Side-chain swaps in a nanobody against a bacterial HTH iclR-type domain-containing protein

The target is a bacterial HTH iclR-type domain-containing protein.

Target sequence: MTFPHEPYAVAQLAMSQLKSAIYLLLKDAKSVGMKNSEIGRALGIYTGHVEHEGHISRTLLSIMEAEGVVEQNKETKLWSLKKI

Starting nanobody binder, numbered sequentially rather than by an antibody scheme: QVQLVESGGGLVQPGGSLRLSCAASGFTFDEYIINWVRQPPGKGLEWVSGIIGDGEFRTYADSVEGRFTIIRDNDKKMVYLQMTSLKTEDTAVYYCAKDKLTLRGGRVIITPFESEGQGTQVTVSS

The two are predicted to dock like this:
């Protein structure tokens, strides 16, 4: 069964898949973490206007940070999964 | 042979609860994201919830967040959807579907989203 749906339904699934991809990237990176640009490039969403290519992944990371899933080291700017 | 078999649907009144089950076989279950999707009457498929293979990260559509809980048991190859505070707009056929993310050279590759079962009917009506 393929997923031919209303734009809203497509967007909800897409957001879930992007968040899941970020989770899996950071799980694989373990305690080392990843920069926003590395995450954006790994997902193929490091694109758009020059100097703003990382906006998509940065927004997703901010959402996931607010959800308590990820955290950023303020000195290194590396993102990692938030430990419980 | 890959199988995902849904069960646990039924007729409930608004405000009621149901627990759906998804039994998996024929693939390496813990490597896949399992999702619940639903098809309301006369509409297309709508994604509901997903759970990562290790069970540690869950996602929900805005319309069900706070009311539905997704759970997986990798030893039994089961995923559940605990539904509470059901509304008439939750009426649909519910399917579970698998989805796989693979890391290759530091990139994430998503395998196509698949459902193999007949689904289970949930009807929320006064």
């Amino acid at each position: 069964m393929t997923f031919p749906h209303e734009p809203y339904a497509v967007a909800q699934l897409a957001m879930s898949q992007l968040k899941s991809a970020i989770y899996l990237l950071l799980k694989d990176a373990k305690s080392v973490g990843m920069k926003n640009s590395e995450i954006g490039r790994a997902l193929g969403i490091y694109t758009g206007h020059v100097e703003h290519e990382g906006h998509i992944s940065r927004t997703l990371l901010s959402i996931m940070e607010a959800e308590g899933v990820v955290e950023q080291n303020k000195e290194t700017k590396l993102w990692s999964l938030k430990k419980i | 042979q890959v199988q995902l078999v849904e069960s646990g649907g039924g007729l409930v009144q608004p405000g009621g609860s149901l627990r759906l089950s998804c039994a998996a076989s024929g693939f390496t279950f813990d490597e896949y994201i399992i999702n619940w999707v639903r098809q309301p009457p006369g509409k297309g498929l709508e994604w509901v919830s997903g759970i990562i293979g290790d069970g540690e990260f869950r996602t929900y559509a805005d319309s069900v967040e706070g009311r539905f809980t997704i759970i997986r048991d990798n030893d039994k190859k089961m995923v559940y959807l605990q539904m509470t505070s059901l509304k008439t707009e939750d009426t649909a056929v519910y399917y579970c579907a698998k989805d796989k993310l693979t890391l290759r050279g530091g990139r994430v590759i998503i395998t196509p989203f698949e459902s193999e079962g007949q689904g289970t009917q949930v009807t929320v009506s006064s």

All structures and outcomes here are computational predictions, untested by experiment.

The first mutant combines the binder swaps F57R, L103F and S115G. Phe57 lies against target Lys19, Ser20, Tyr23, Met64 and Val69, Leu103 meets target Leu25 and Asp28, and Ser115 grazes target Met1. Together the swaps are predicted to destabilize the complex severely. No reliable binding position emerges, so new contacts cannot be read. Putting a charge in place of a well-surrounded ring is a plausible cause, but no swap is isolated.

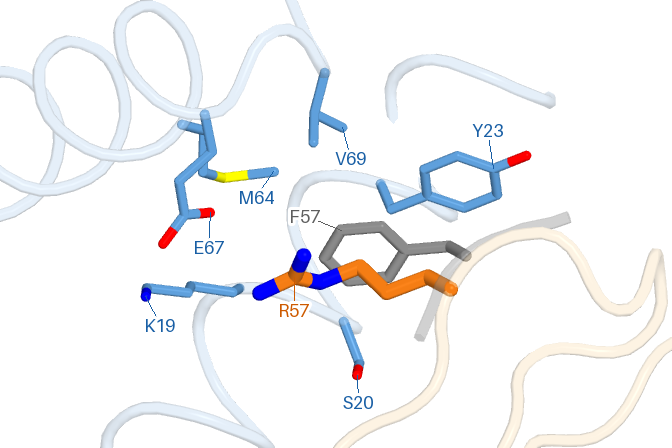
F57R, with the old side chain in gray, the new one in orange and target Lys19, Ser20, Tyr23, Met64, Glu67 and Val69 in blue. Only one of the repeated predictions is pictured each time, with dashes for its possible hydrogen bonds; some don't hold up in repeat predictions, and the text doesn't count them.

The starting design remains the parent sequence, the best so far, and receives I33V, I52V and D54G. Ile33 brushes target Ser20, and Ile52 covers target Ser20, Tyr23 and Leu24. Asp54 makes a hydrogen bond to target Tyr23 and a salt bridge to target Lys27. This mutant is predicted to impair binding. Val52 keeps only Tyr23, while Val33 and Gly54 make no lasting contact. Binder Glu56 takes over the hydrogen bond to Tyr23, leaving the missing salt bridge as one suspect.

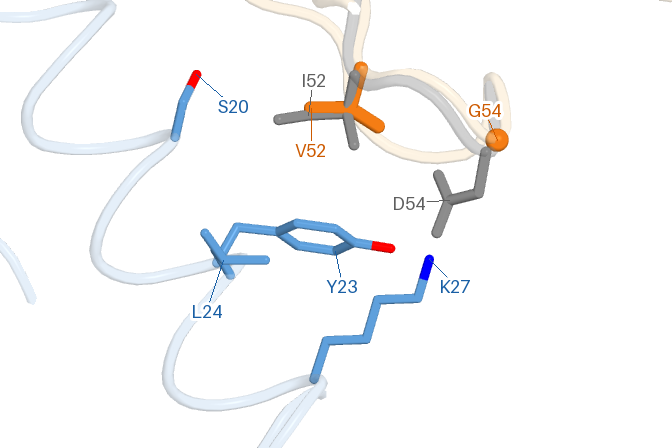
I52V and D54G beside target Ser20, Tyr23, Leu24 and Lys27.

D54V alone replaces the carboxylate that engages target Tyr23 and Lys27. The swap is predicted to impair binding greatly, and the nanobody can no longer be placed with confidence. Valine can neither pair with a charge nor form a side-chain hydrogen bond, which suggests that this site needs aspartate's polar chemistry.

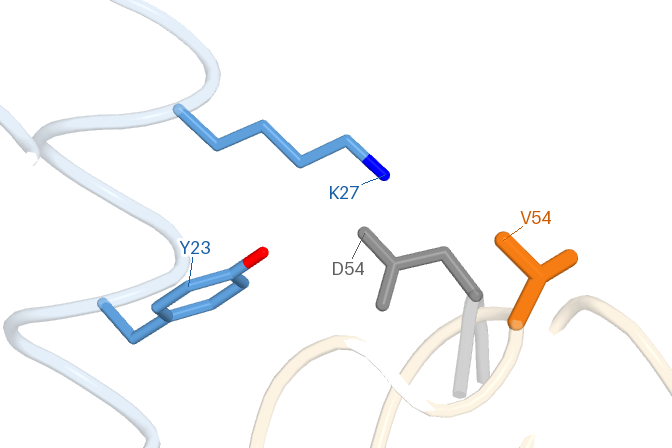
D54V, with the mutant laid onto the earlier design's pose, near target Tyr23 and Lys27.

In the parent sequence, Asp99 forms a hydrogen bond with target Gln17. With D99L, predicted binding is essentially unchanged, and the swap is not kept. Leu99 rests against Gln17, so packing may make up for the lost bond.

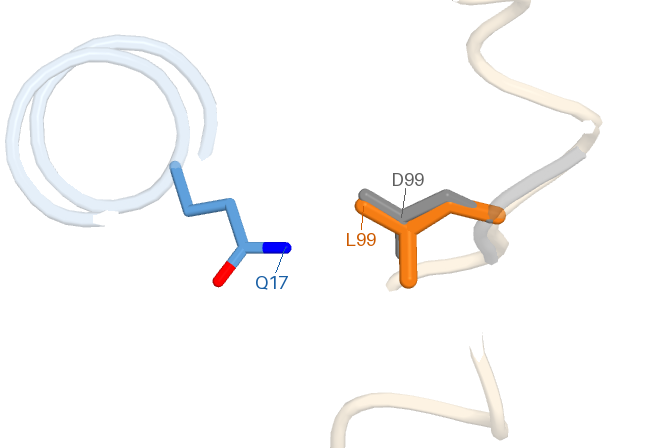
D99L next to target Gln17.

F57H changes the ring that sits among target Lys19, Ser20, Tyr23, Met64 and Val69. It is predicted to destabilize the complex, and the binding position becomes uncertain. Histidine is smaller and more polar than phenylalanine, probably a poor match for the tyrosine, methionine and valine of this patch.

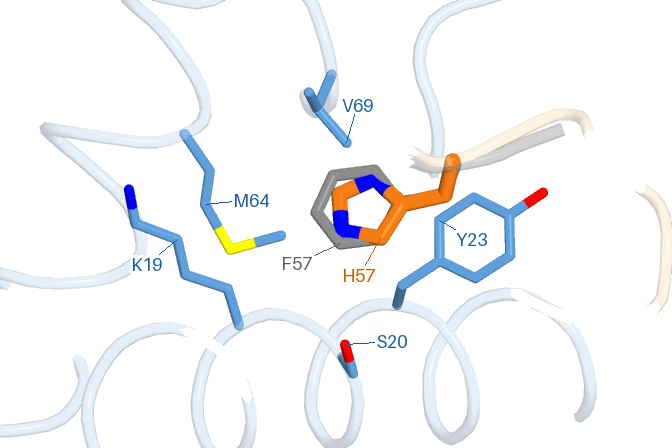
F57H among target Lys19, Ser20, Tyr23, Met64 and Val69.

Binder Leu101 lies on a target helix at Ser20, Ala21 and Leu24, and L101I moves its branch point closer to the backbone. This swap is predicted to improve binding and enters the parent sequence. Ile101 touches the same residues. Elsewhere, binder Asp54 and Ile110 gain packing against target Tyr23 and Gln17, respectively, while binder Leu45 and Val108 lose some. A better fit of shape is possible, though the contacts do not settle it.

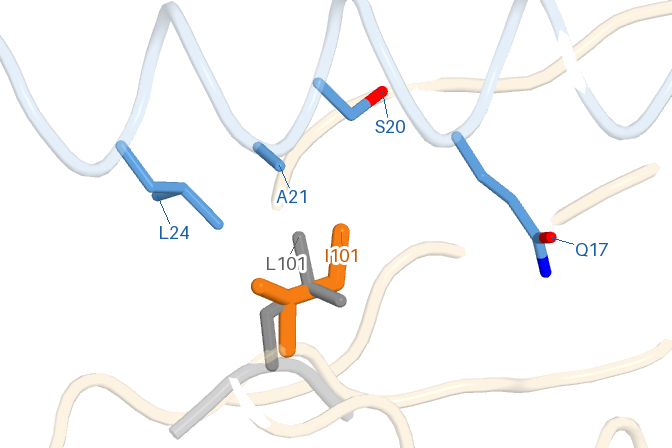
L101I facing target Gln17, Ser20, Ala21 and Leu24.

I52F puts an aromatic ring where isoleucine meets target Ser20, Tyr23 and Leu24. The predicted stability of the complex hardly moves, so Ile52 stays. Phe52 reaches the same partners, and packing gained elsewhere may be offset by lost hydrogen bonds to target Gln17 and Ala42.

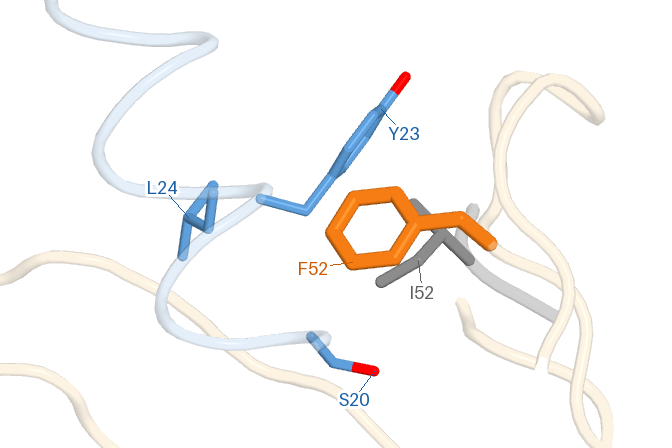
I52F against target Ser20, Tyr23 and Leu24.

The next mutant, I33L, alters a residue that only skims target Ser20. It is predicted neither to improve nor to impair binding, and is set aside. Leu33 is likewise barely in reach of target Ser20 and Leu24, so reshaping this hydrocarbon seems to offer little. Binder Asp54 loses its hydrogen bond to target Tyr23 without evident net cost.

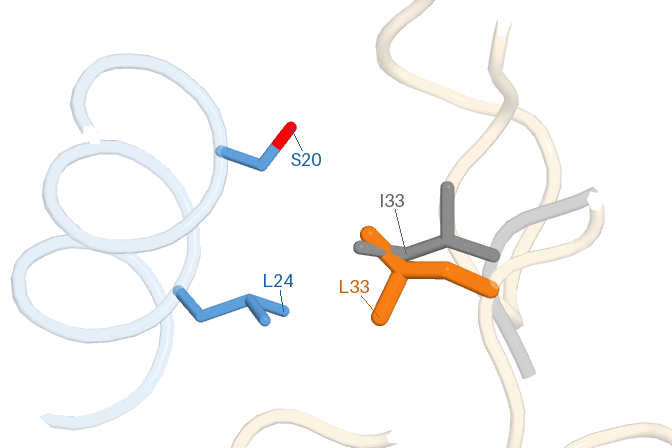
I33L near target Ser20 and Leu24.

K100G, L103R and F113L come together. Lys100 has no persistent partner, Leu103 contacts target Leu25 and Asp28, and Phe113 lightly touches target Thr2, Phe3 and Leu13. The combination is predicted to impair binding. Arg103 forms a salt bridge with Asp28 and meets target Leu24, Leu113 leans on Phe3, and Gly100 stays free. However, binder Asp54 loses its hold on target Tyr23, and binder Phe57 leaves target Met64. Those losses may outweigh the new charge pair, but no single swap can be blamed.

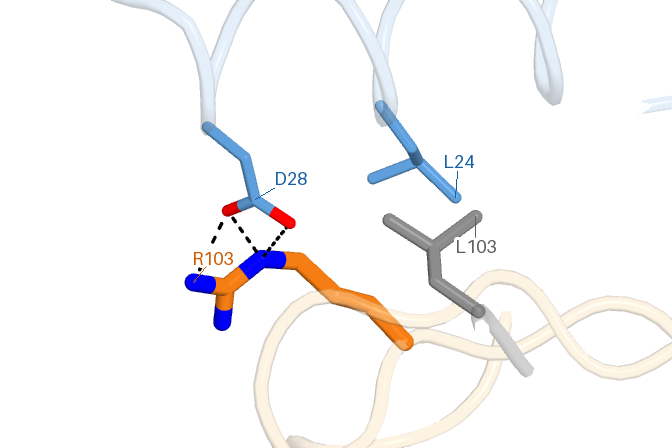
L103R, with the old binder laid onto the new pose, beside target Leu24 and Asp28.

I101G removes the side chain that covers target Ser20, Ala21 and Leu24. The change is predicted to destabilize the complex. Gly101 only grazes Leu24, and binder Val108 loses both its backbone hydrogen bond to target Ala42 and its contact with target Leu43. Isoleucine probably supplies nonpolar packing and also steadies the surrounding binder loop.

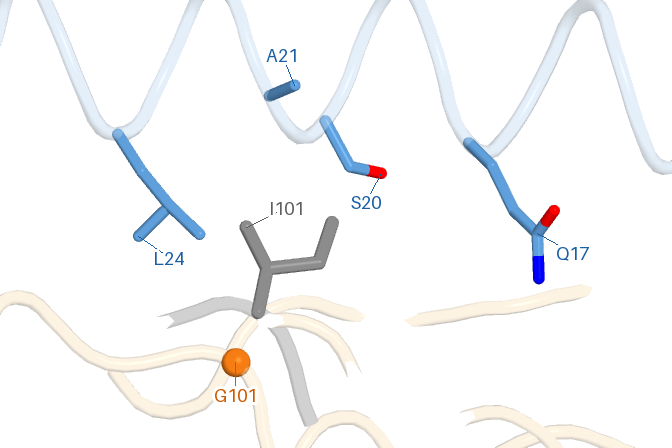
I101G with target Gln17, Ser20, Ala21 and Leu24.

I101D offers a carboxylate to the same target patch of Ser20, Ala21 and Leu24. This mutant is predicted to impair binding. Asp101 finds no steady partner, and binder Leu103 comes away from target Leu25 and Asp28. Burying a charge against alanine and leucine is likely too costly.

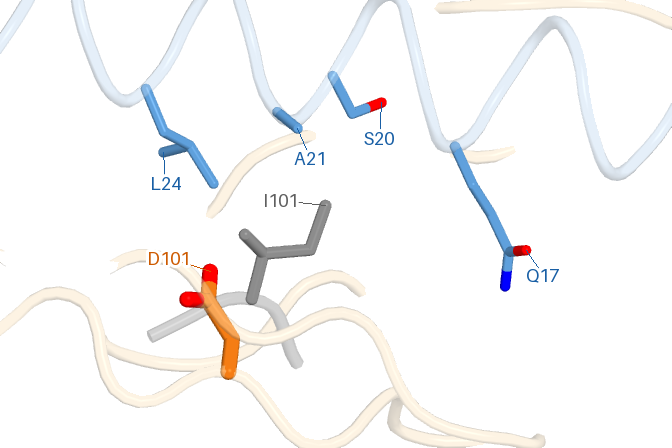
I101D opposite target Gln17, Ser20, Ala21 and Leu24.

I52V, now alone, shortens the side chain touching target Ser20, Tyr23 and Leu24 by one carbon. The swap is predicted to stabilize the complex and is carried forward. Val52 gives up Leu24, but binder Asp54 now packs against target Lys27, binder Leu45 against target Phe3, and binder Val108 against target Ala42. The shorter side chain may let the interface settle, although the tolerance of phenylalanine argues against simple crowding. The result also points to D54G or I33V as the liability in the earlier combination.

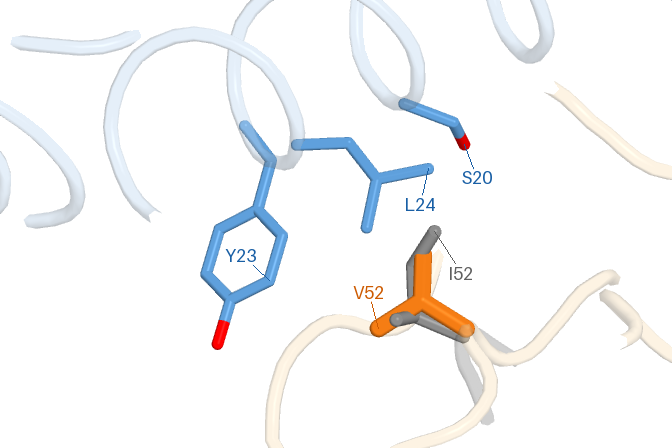
I52V alongside target Ser20, Tyr23 and Leu24.

The new parent sequence receives E56G, I101L and F113L. Glu56 brushes target Tyr23, Ile101 sits on target Ser20, Ala21 and Leu24, and Phe113 rests on target Phe3. These swaps are predicted to destabilize the complex. Gly56 and Leu101 keep the old partners, Leu113 only skims target Met1 and Leu13, and binder Val108 loses its packing with target Ala42. Undoing L101I is a reasonable suspect, though it is not tested separately here.

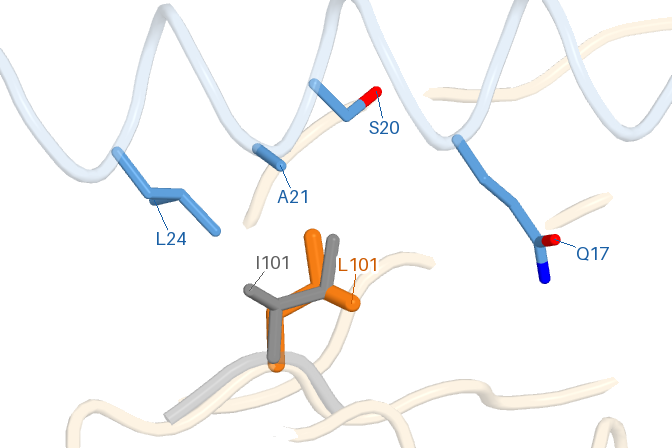
I101L over target Gln17, Ser20, Ala21 and Leu24.

G106Q adds a side chain where glycine just reaches target Ala42. Predicted binding stays level, and the parent sequence keeps glycine. Gln106 makes only glancing contact with target Met34 and Ala42, probably because it sits at the rim of the interface.

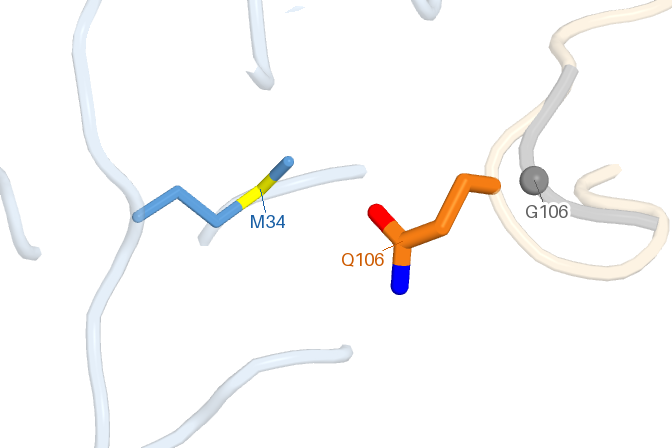
G106Q near target Met34.

F113L by itself replaces the ring resting on target Phe3. This mutant is predicted to improve binding and becomes the parent sequence. Leu113 engages both Phe3 and target Leu13, and binder Asp62 gains hydrogen bonds to target Tyr8 and Gln12, although some packing at target Ser20 and Asp28 is lost. Leucine may fit better between Phe3 and Leu13, but that seems to depend on context, since neither earlier mutant containing it packs it against both.

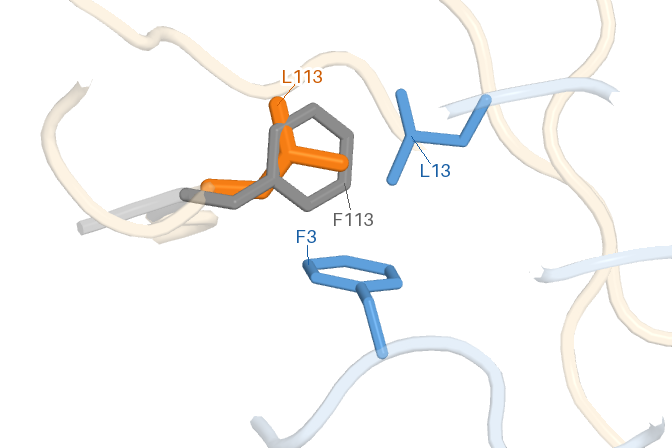
F113L with target Phe3 and Leu13.

Binder Ser115 now lies against target Met1, and S115I makes it larger and nonpolar. The complex is predicted to be about as stable as before, so serine stays. Ile115 still meets Met1 while binder Tyr95 loses it, suggesting a trade with no net gain.

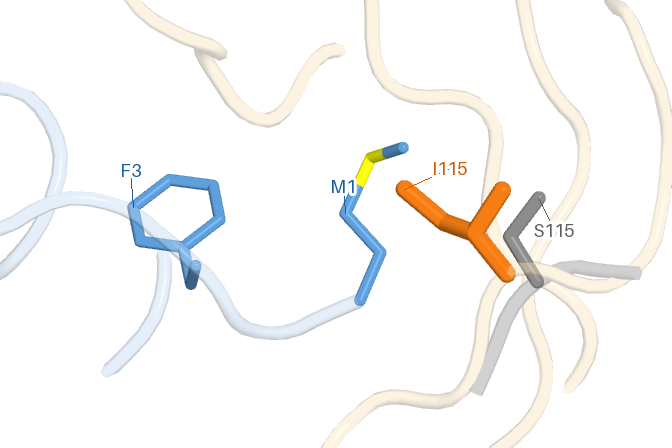
S115I beside target Met1 and Phe3.

Another mutant combines I33R, E56G and P112E. Ile33 and Glu56 make faint contact with target Ser20 and Tyr23, respectively, and Pro112 has no steady partner. The set is predicted to stabilize the complex, and all three swaps join the parent sequence. Arg33 forms hydrogen bonds with target Ser16 and Ser20 and lies along target Gln17, whereas Gly56 and Glu112 add no contacts. Arginine is the likeliest contributor, with the length and the donor groups to engage serines one helical turn apart.

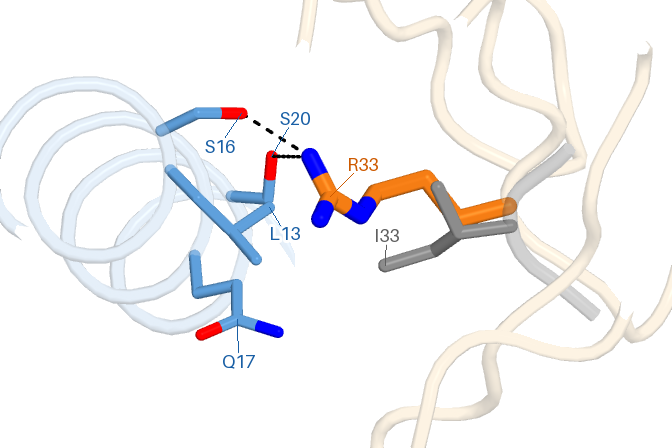
I33R facing target Leu13, Ser16, Gln17 and Ser20.

G56F installs a ring where glycine grazes target Tyr23. No appreciable change in binding is predicted, and Gly56 is retained. Phe56 also just brushes Tyr23, as glutamate does, so this position seems poorly placed to grip the target.

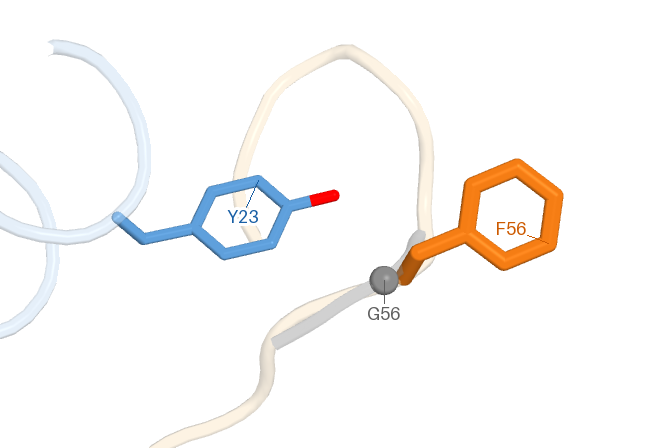
G56F next to target Tyr23.

R33I restores isoleucine in place of the arginine that contacts target Ser16, Gln17 and Ser20, leaving binder Gly56 and Glu112 as they are. This swap is predicted to impair binding sharply, so arginine stays. Ile33 scarcely reaches Ser20, the serine hydrogen bonds from this position vanish, and packing at target Ala21 and Leu13 thins. The reversal isolates Arg33 as important in this parent sequence, probably through those hydrogen bonds.

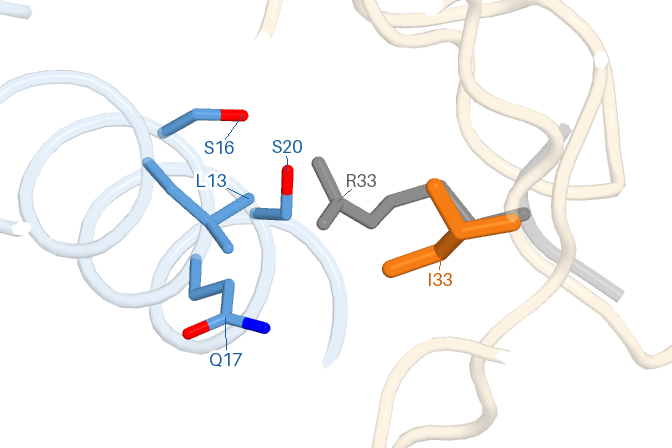
R33I with target Leu13, Ser16, Gln17 and Ser20.

The best design overall carries I33R, I52V, E56G, L101I, P112E and F113L. Together they are predicted to improve binding greatly over the start, with a confidently modelled interface.

Final sequence: QVQLVESGGGLVQPGGSLRLSCAASGFTFDEYRINWVRQPPGKGLEWVSGIVGDGGFRTYADSVEGRFTIIRDNDKKMVYLQMTSLKTEDTAVYYCAKDKITLRGGRVIITELESEGQGTQVTVSS

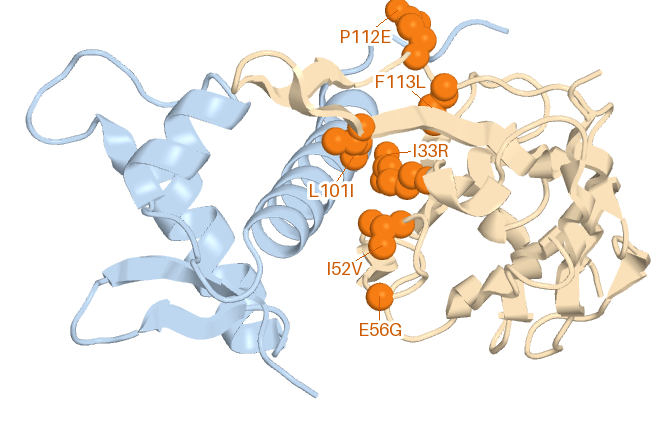
The whole final complex, with the target in pale blue, the binder in pale orange and side chains that differ from the start as orange spheres.

The predictions favor a binder that covers the target's helical surface with fitted nonpolar side chains and supplies partners for its polar groups. On the binder, that means phenylalanine at 57 for the patch around target Tyr23, Met64 and Val69, and isoleucine at 101 for target Ser20, Ala21 and Leu24. Valine is preferred at 52, beside target Tyr23, and leucine at 113, against target Phe3 and Leu13. The main polar anchors are binder Arg33, bonded to target Ser16 and Ser20, and binder Asp54, paired with target Lys27 and Tyr23. Binder Leu45, Trp47, Thr59, Asp62, Leu103 and Val108 also carry modelled contacts, though none is varied alone.

The predictions disfavor glycine or aspartate at binder position 101, histidine and probably arginine at 57, and aliphatic replacements for Arg33 or Asp54. The single swaps tried at binder positions 56, 99, 106 and 115 bring no predicted gain, so matching shape and polarity at the anchoring positions appears to matter more than adding bulk elsewhere.